# Changing a minibinder against a phage tail assembly protein

The target was a phage tail assembly protein from Enterobacterales.

Target sequence: MENIQTEDNVSHSPAEVSNTCADGYTLKYPYKLATGEMLTCVTLRRLKVADMKAAKRQFKNSDEWDEALIARMTELNPEDLTGMDLEDYQALSKRFRQFAGLADE

Starting binder sequence: LRRYLRRVRRARSKEEFIDAMEEFVRALKRRARRSGSSRLATYYLFLRLYVWLVEEGEADIEEVIEDAEGAVAAQ

The two are predicted to dock like this:
């Protein structure tokens, strides 16, 4: 006889079918991070001035700046993005441009 | 964008520099929206911030010009 139905402190709703992140983006193509964890959902946090300065300080190549900012927006490392499906990355890139006021009116 | 960069480079005062950069940033914004380029969007965010920092006396004008040149090359 088991008594594990006593307490559920799930502040985050579980996905039912599509597994939608409450305030994030659900990957169309989940994949495994270098840590071995399966990435199914990323949060979308707001970028701050400190994030801009950090990205520019970390990378001298402009090719890497947008990736660095997208990684910070999703709370991932830039290296984590390399395993992401291109379709999902393009969706996140659009979210980044929306934050910048440059997409989706 | 190259035409706007030439005005930036020719500025002889902080006020002229800021005016030229605001026009450049405005043009960059239009280009970034039309192209859908996240790289141009990043340059827009950086240069928008840097113009504000120049107004506050906290930014290196030469670094701002370098980034504007980078945006022209990336378009």
């Amino acid at each position: 006889m088991e008594n594990i139905q006593t307490e559920d402190n799930v502040s985050h709703s579980p996905a039912e079918v599509s597994n939608t992140c409450a305030d994030g983006y659900t990957l169309k193509y989940p994949y495994k991070l270098a840590t071995g964890e399966m990435l199914t959902c990323v949060t979308l946090r707001r970028l701050k001035v400190a994030d801009m300065k950090a990205a520019k300080r970390q990378f001298k190549n402009s090719d890497e700046w947008d990736e660095a900012l997208i990684a910070r927006m999703t709370e991932l490392n830039p290296e984590d993005l390399t395993g992401m499906d291109l379709e999902d990355y393009q969706a996140l890139s659009k979210r980044f441009r929306q934050f910048a006021g440059l997409a989706d009116e | 964008l190259r035409r706007y960069l030439r005005r930036v480079r020719r500025a002889r005062s902080k006020e002229e520099f800021i005016d030229a950069m605001e026009e450049f940033v405005r043009a960059l914004k239009r280009r970034a929206r039309r192209s859908g380029s996240s790289r141009l969007a990043t340059y827009y965010l950086f240069l928008r911030l840097y113009v504000w920092l120049v107004e506050e006396g906290e930014a290196d004008i030469e670094e701002v010009i370098e980034d504007a040149e980078g945006a022209v090359a990336a378009q």

Every complex here was modelled, and every binding outcome was predicted from those models rather than measured.

1. Taken alone, the F46V variant was predicted to bind about as tightly as the starting design. On the binder's third helix, F46 had rested against target M52, K56, W65 and L69. The smaller valine reached only K56 and W65, while binder T42, L45 and L49 picked up hydrophobic contacts that may have compensated. The starting sequence remained the working design.

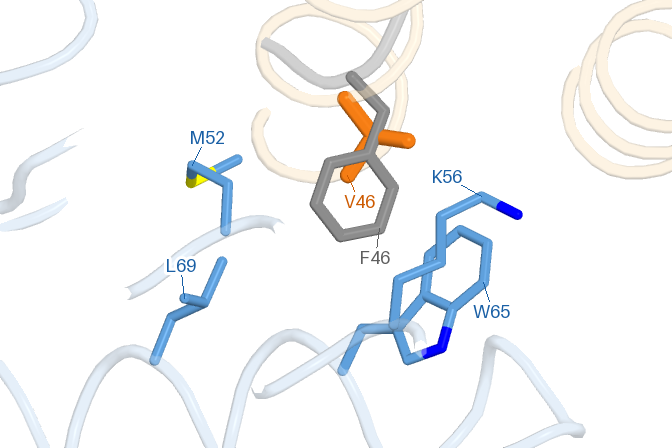
F46V is shown with the old side chain in gray, the new one in orange, and target M52, K56, W65 and L69 in blue. Each close-up shows one of several predicted models, with close polar atoms joined by dashes; the text counts only contacts that most of the models share.

2. For the Y43V variant, the predicted binding affinity declined. Y43, also on the third helix, had hydrogen-bonded to target S62 and lain against S62 and W65. With valine, the binder could not be placed reliably. A short, branched side chain was probably a poor substitute for a ring beside that tryptophan, and the change was dropped.

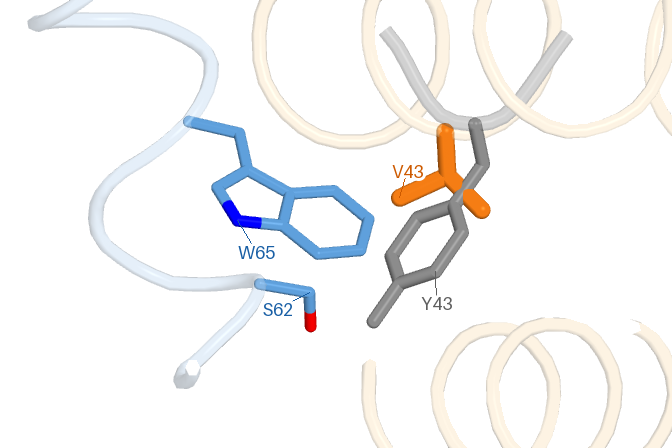
Y43V is shown beside target S62 and W65.

3. Under T42H, predicted affinity for the target went down sharply. Binder T42 had sat against target W65 and D66, and the variant gave no dependable bound arrangement. The likely difficulty was too little room for a histidine ring where the third helix met the target. Threonine stayed.

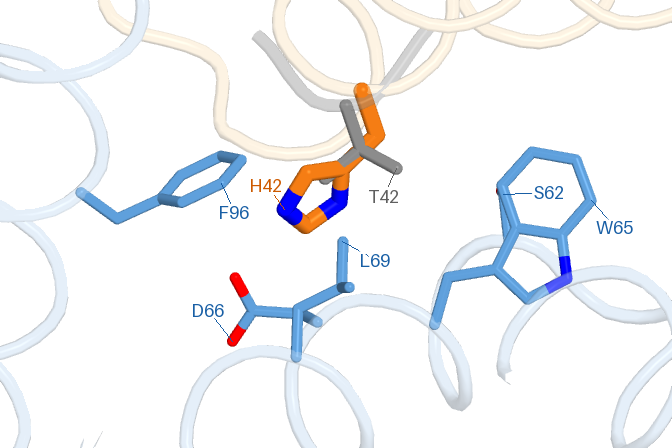
T42H is shown among target S62, W65, D66, L69 and F96.

4. On its own, the G36W variant was expected to bind less tightly than the working design. G36, in the loop before the binder's third helix, had made a backbone hydrogen bond to target R97. The variant's placement was uncertain. Glycine allows backbone angles that other residues resist, and this loop may have needed them. Tryptophan was not kept.

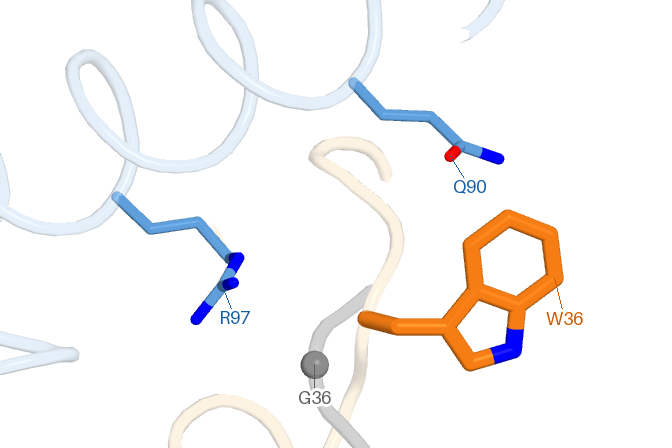
G36W is shown near target Q90 and R97.

5. For the Y43F variant, the computed binding affinity improved. Removing the hydroxyl cost the hydrogen bond to target S62, but the ring still lay against S62 and W65, suggesting that it was the useful part of the side chain. Elsewhere, binder R33 gained a salt bridge to target D104, and binder T42 reached target L69. Y43F entered the working design.

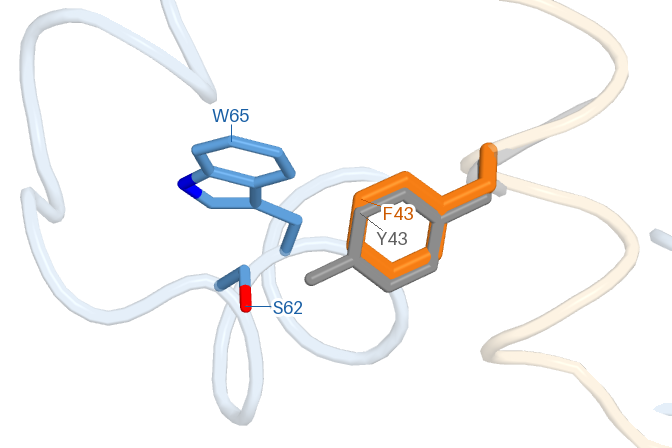
Y43F is shown beside target S62 and W65.

6. Under L45E, modelled affinity for the target went down steeply. In the middle of the binder's third helix, L45 had nestled among target M52, F96 and A100. No reliable complex emerged with glutamate, plausibly because burying a charge in that nonpolar patch meant shedding water without gaining a partner. Leucine stayed.

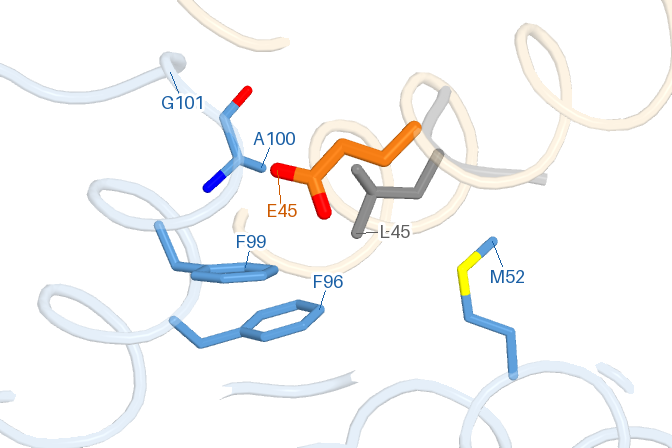
L45E is laid onto the earlier design's pose, with target M52, F96, F99, A100 and G101.

7. The R33M+R39M variant was predicted to bind roughly as tightly as the working design. On the binder's second helix, M33 still touched target L102 but lost arginine's hydrogen bond to the G101 backbone and its salt bridge to D104. On the third, M39 stayed against target D63 without the salt bridge. Methionine's long chain apparently preserved enough packing, but neither change was adopted.

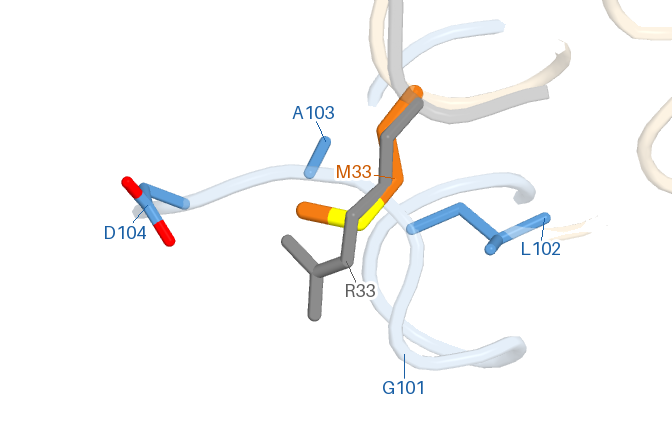
R33M is shown with target G101, L102, A103 and D104.

8. For the A41W variant, the predicted binding affinity declined greatly. A41, on the binder's third helix, had only grazed target F96, R97 and L102. Tryptophan pressed against target R97, L102 and E105, but the binder shifted. Its K29 and A32 left target L102, and its R33 lost the hydrogen bond to target G101. The added bulk seemed to pry the second helix out of place, and alanine was retained.

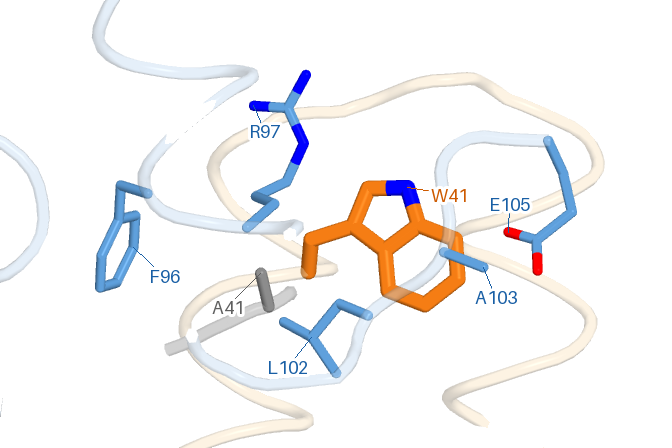
A41W is shown among target F96, R97, L102, A103 and E105.

9. Under F43L, computed affinity for the target went down. Leucine kept contact with target W65 but no longer reached S62, and the salt bridge between binder R33 and target D104 also disappeared. Together with Y43V, this suggested that position 43 needed a flat aromatic ring as well as hydrophobicity. F43 remained.

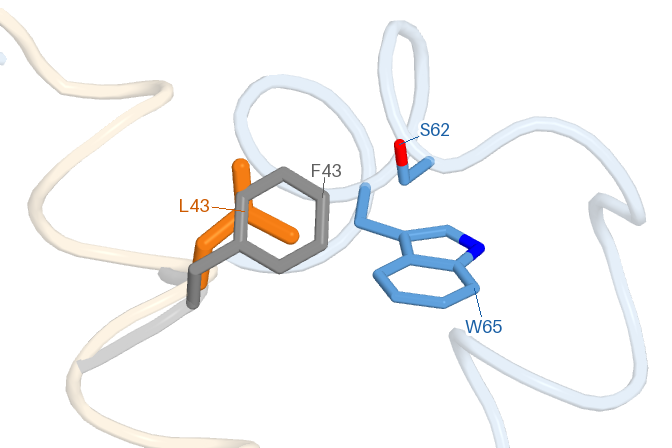
F43L is shown next to target S62 and W65.

10. Taken as a pair, T42V+F46W was expected to leave the binder holding far less tightly than the working design. Binder T42 had contacted target W65, D66 and L69, and binder F46 had contacted target M52, K56 and W65. The variant had no trustworthy placement. Tryptophan may have crowded the surface around target W65, but the effects of the two changes could not be separated. Both were discarded.

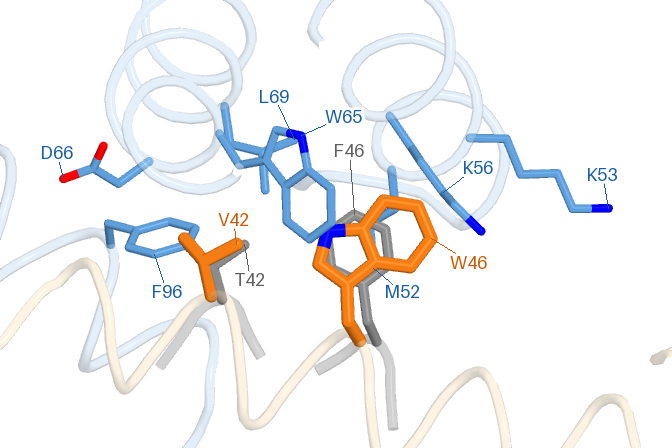
T42V+F46W is shown with target M52, K56, W65, D66, L69 and F96.

11. For the R33Q+R48I variant, the modelled binding affinity declined. Binder Q33 kept touching target L102 but lost the polar links to G101 and D104. On the third helix, R48 had only brushed target A100, and isoleucine found no lasting contact. Binder F43 also came away from target S62 and W65, which may have contributed. Neither change was carried forward.

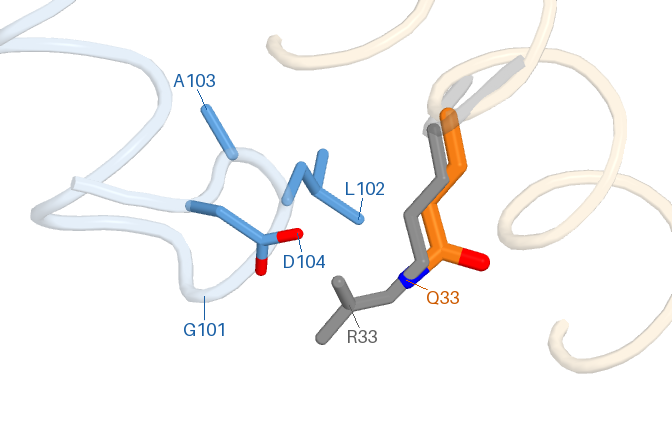
R33Q is shown near target G101, L102, A103 and D104.

12. Under L45F, predicted affinity for the target fell a long way. Phenylalanine kept target A100 but traded M52 and F96 for L47 and L69, and binder R33 lost its hydrogen bond to target G101. New contacts elsewhere did not rescue the variant. With both glutamate and phenylalanine faring badly, this pocket appeared to select for leucine's shape as well as its nonpolar character. L45 stayed.

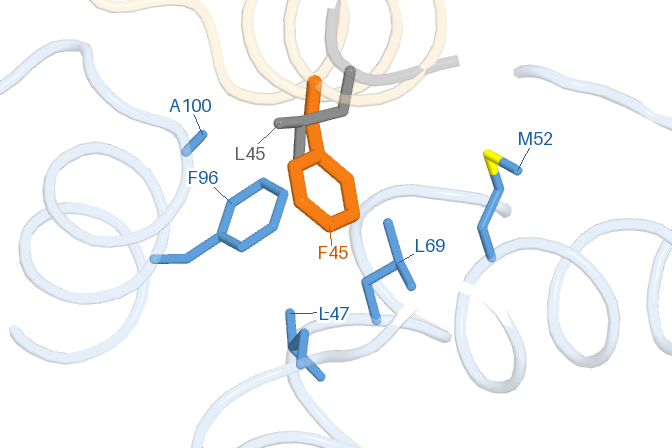
L45F is shown among target L47, M52, L69, F96 and A100.

13. Taken alone, the G36Y variant was predicted to bind less tightly than the working design. Tyrosine only skimmed target R97, and the backbone hydrogen bond to that arginine passed to binder A32. Binder S38 also switched its hydrogen bond from target S93 to D66. As with tryptophan, a large ring seemed to disturb the loop, and glycine was kept.

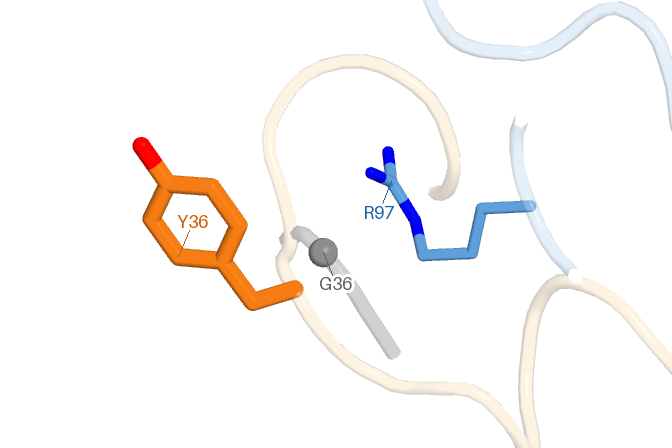
G36Y is shown beside target R97.

14. For the R33Q variant, the computed binding affinity declined sharply. Glutamine again held target L102 while losing the bonds to G101 and D104. Yet R33M+R39M had lost those same bonds at no evident cost, so the contacts did not explain this result, nor why R33Q+R48I had suffered less. Arginine remained.

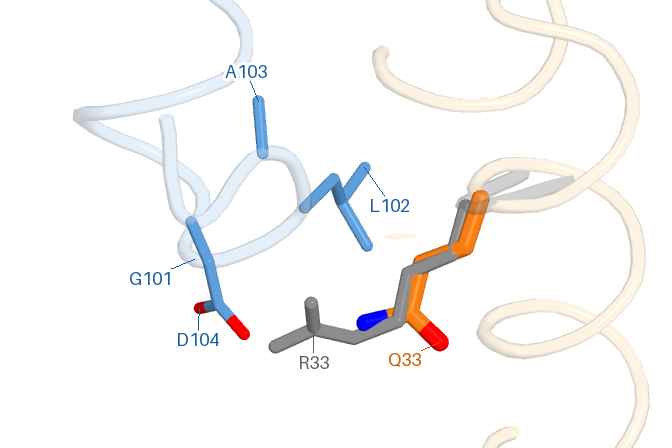
R33Q is shown with target G101, L102, A103 and D104.

15. Under S38T+L49A, modelled affinity for the target went up. Near the start of the binder's third helix, T38 kept serine's contacts with target D66 and F96 but hydrogen-bonded to R97 instead of S93. Farther along, binder L49 had leaned on target V49 and M52, whereas alanine scarcely reached M52. Binder F46 gained contact with target L69. Either change, or both, could have been responsible, and both joined the working design.

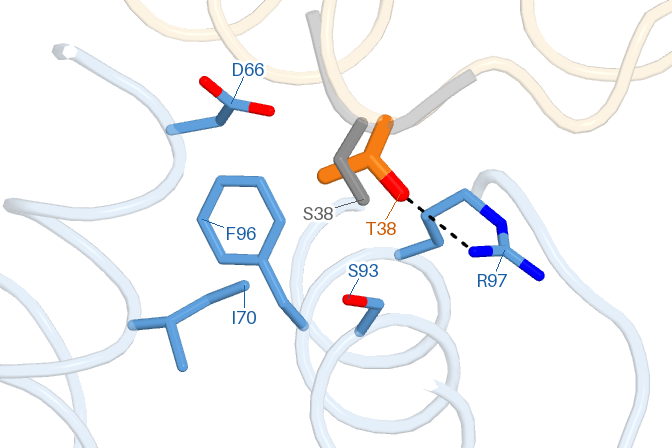
S38T is shown among target D66, I70, S93, F96 and R97.

16. By itself, the T38Y variant was expected to bind much less tightly than the working design. Binder T38 had fitted against target D66 and F96 while bonding to R97. With tyrosine, no convincing complex was found. A site that accepted serine and threonine probably lacked room for a hydroxyl carried on a large ring. T38 stayed.

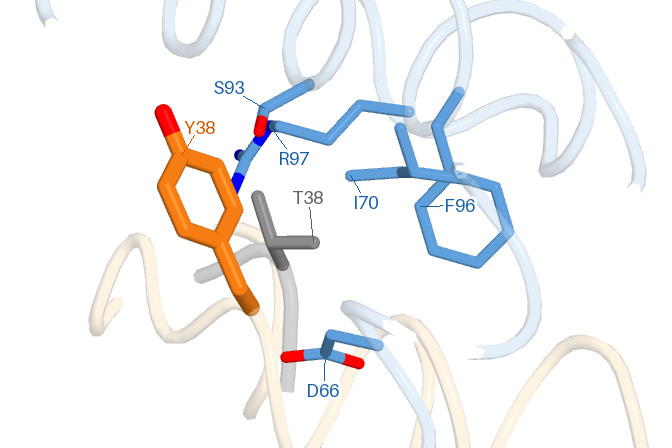
T38Y is shown with target D66, I70, S93, F96 and R97.

17. For the T42A variant, the predicted binding affinity improved. Alanine kept the contacts with target W65 and D66 and added F96, which binder A41 now met as well. The gain came despite losing the salt bridge from binder R33 to target D104 and the hydrogen bond from binder Y50 to target K56. A smaller side chain may have let the helix settle closer, consistent with histidine's poor showing. T42A was carried forward.

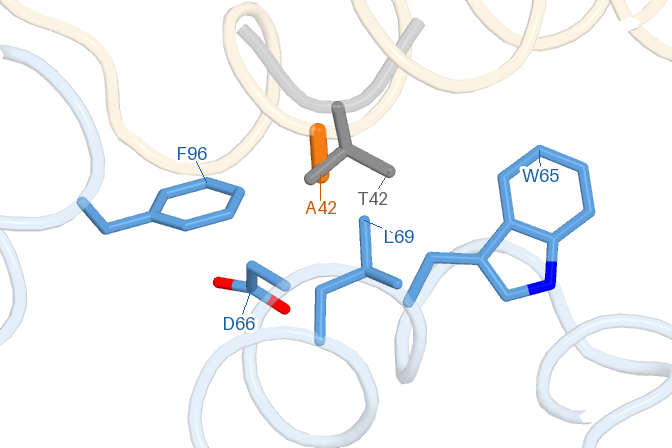
T42A is shown beside target W65, D66, L69 and F96.

18. Under F46I, computed affinity for the target went up. Isoleucine retained target M52, K56 and W65 and added L69, while binder L45 gained target M52 and binder Y50 gained target K53. One carbon larger than the valine tried earlier, isoleucine may have filled this hollow more snugly, although the surrounding binder had changed in between. F46I entered the working design.

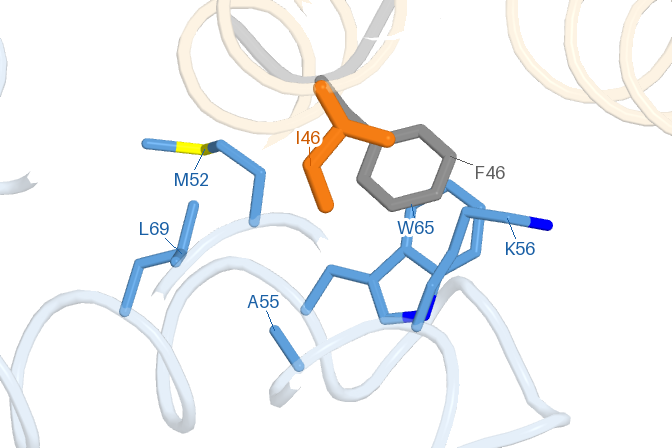
F46I is shown among target M52, A55, K56, W65 and L69.

19. Taken alone, the R33K variant was predicted to bind about as tightly as the working design. Lysine stayed against target L102 but gave up the hydrogen bond to the G101 backbone. Like methionine, it offered a long, flexible chain, which perhaps mattered more than that bond. The change was not adopted.

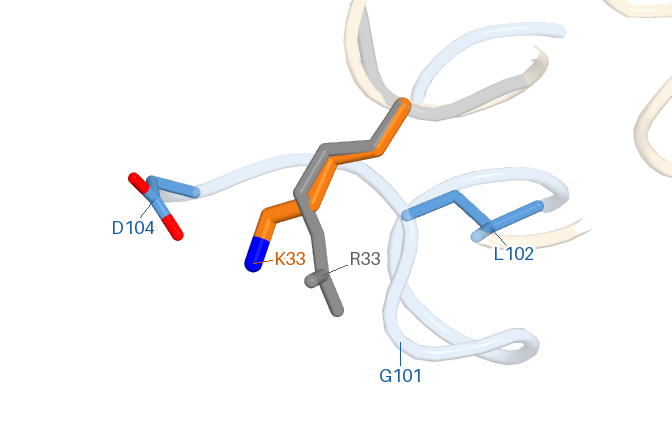
R33K is shown near target G101, L102 and D104.

The best design overall carried S38T+T42A+Y43F+F46I+L49A. It was predicted to bind far better than the starting design, and its interface was modelled with confidence.

Final binder sequence: LRRYLRRVRRARSKEEFIDAMEEFVRALKRRARRSGSTRLAAFYLILRAYVWLVEEGEADIEEVIEDAEGAVAAQ

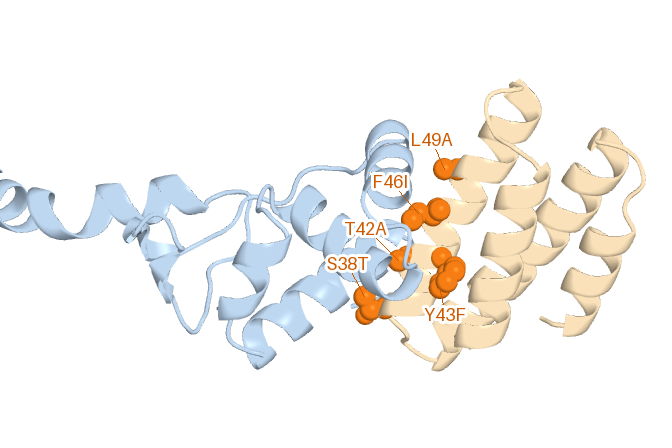
The final complex is shown with the target in pale blue, the binder in pale orange, and the side chains that differ from the start as orange spheres.

The predictions favored a binder whose third helix fitted closely against target M52, W65, L69 and F96. On the binder, that meant a small alanine at 42, an aromatic ring at 43 (preferably phenylalanine), leucine at 45 and isoleucine at 46. Alanine at 41 and glycine at 36 were preferred to the bulky residues tried there. Threonine at 38 and alanine at 49 were favored as a pair, with their separate contributions unknown.

Around this core, the binder's second helix covered target L102, with arginine or lysine serving at binder position 33. Binder E58 formed a salt bridge with target K53, and binder E63 and D67 did so with target K56, though no variant tested those acids. The predictions argued against large rings at binder positions 36, 38, 41 and 42, glutamate or phenylalanine at 45, aliphatic replacements at 43, and glutamine at 33. Overall, they favored side chains sized to the target's hydrophobic surface over added bulk or the preservation of every polar bond.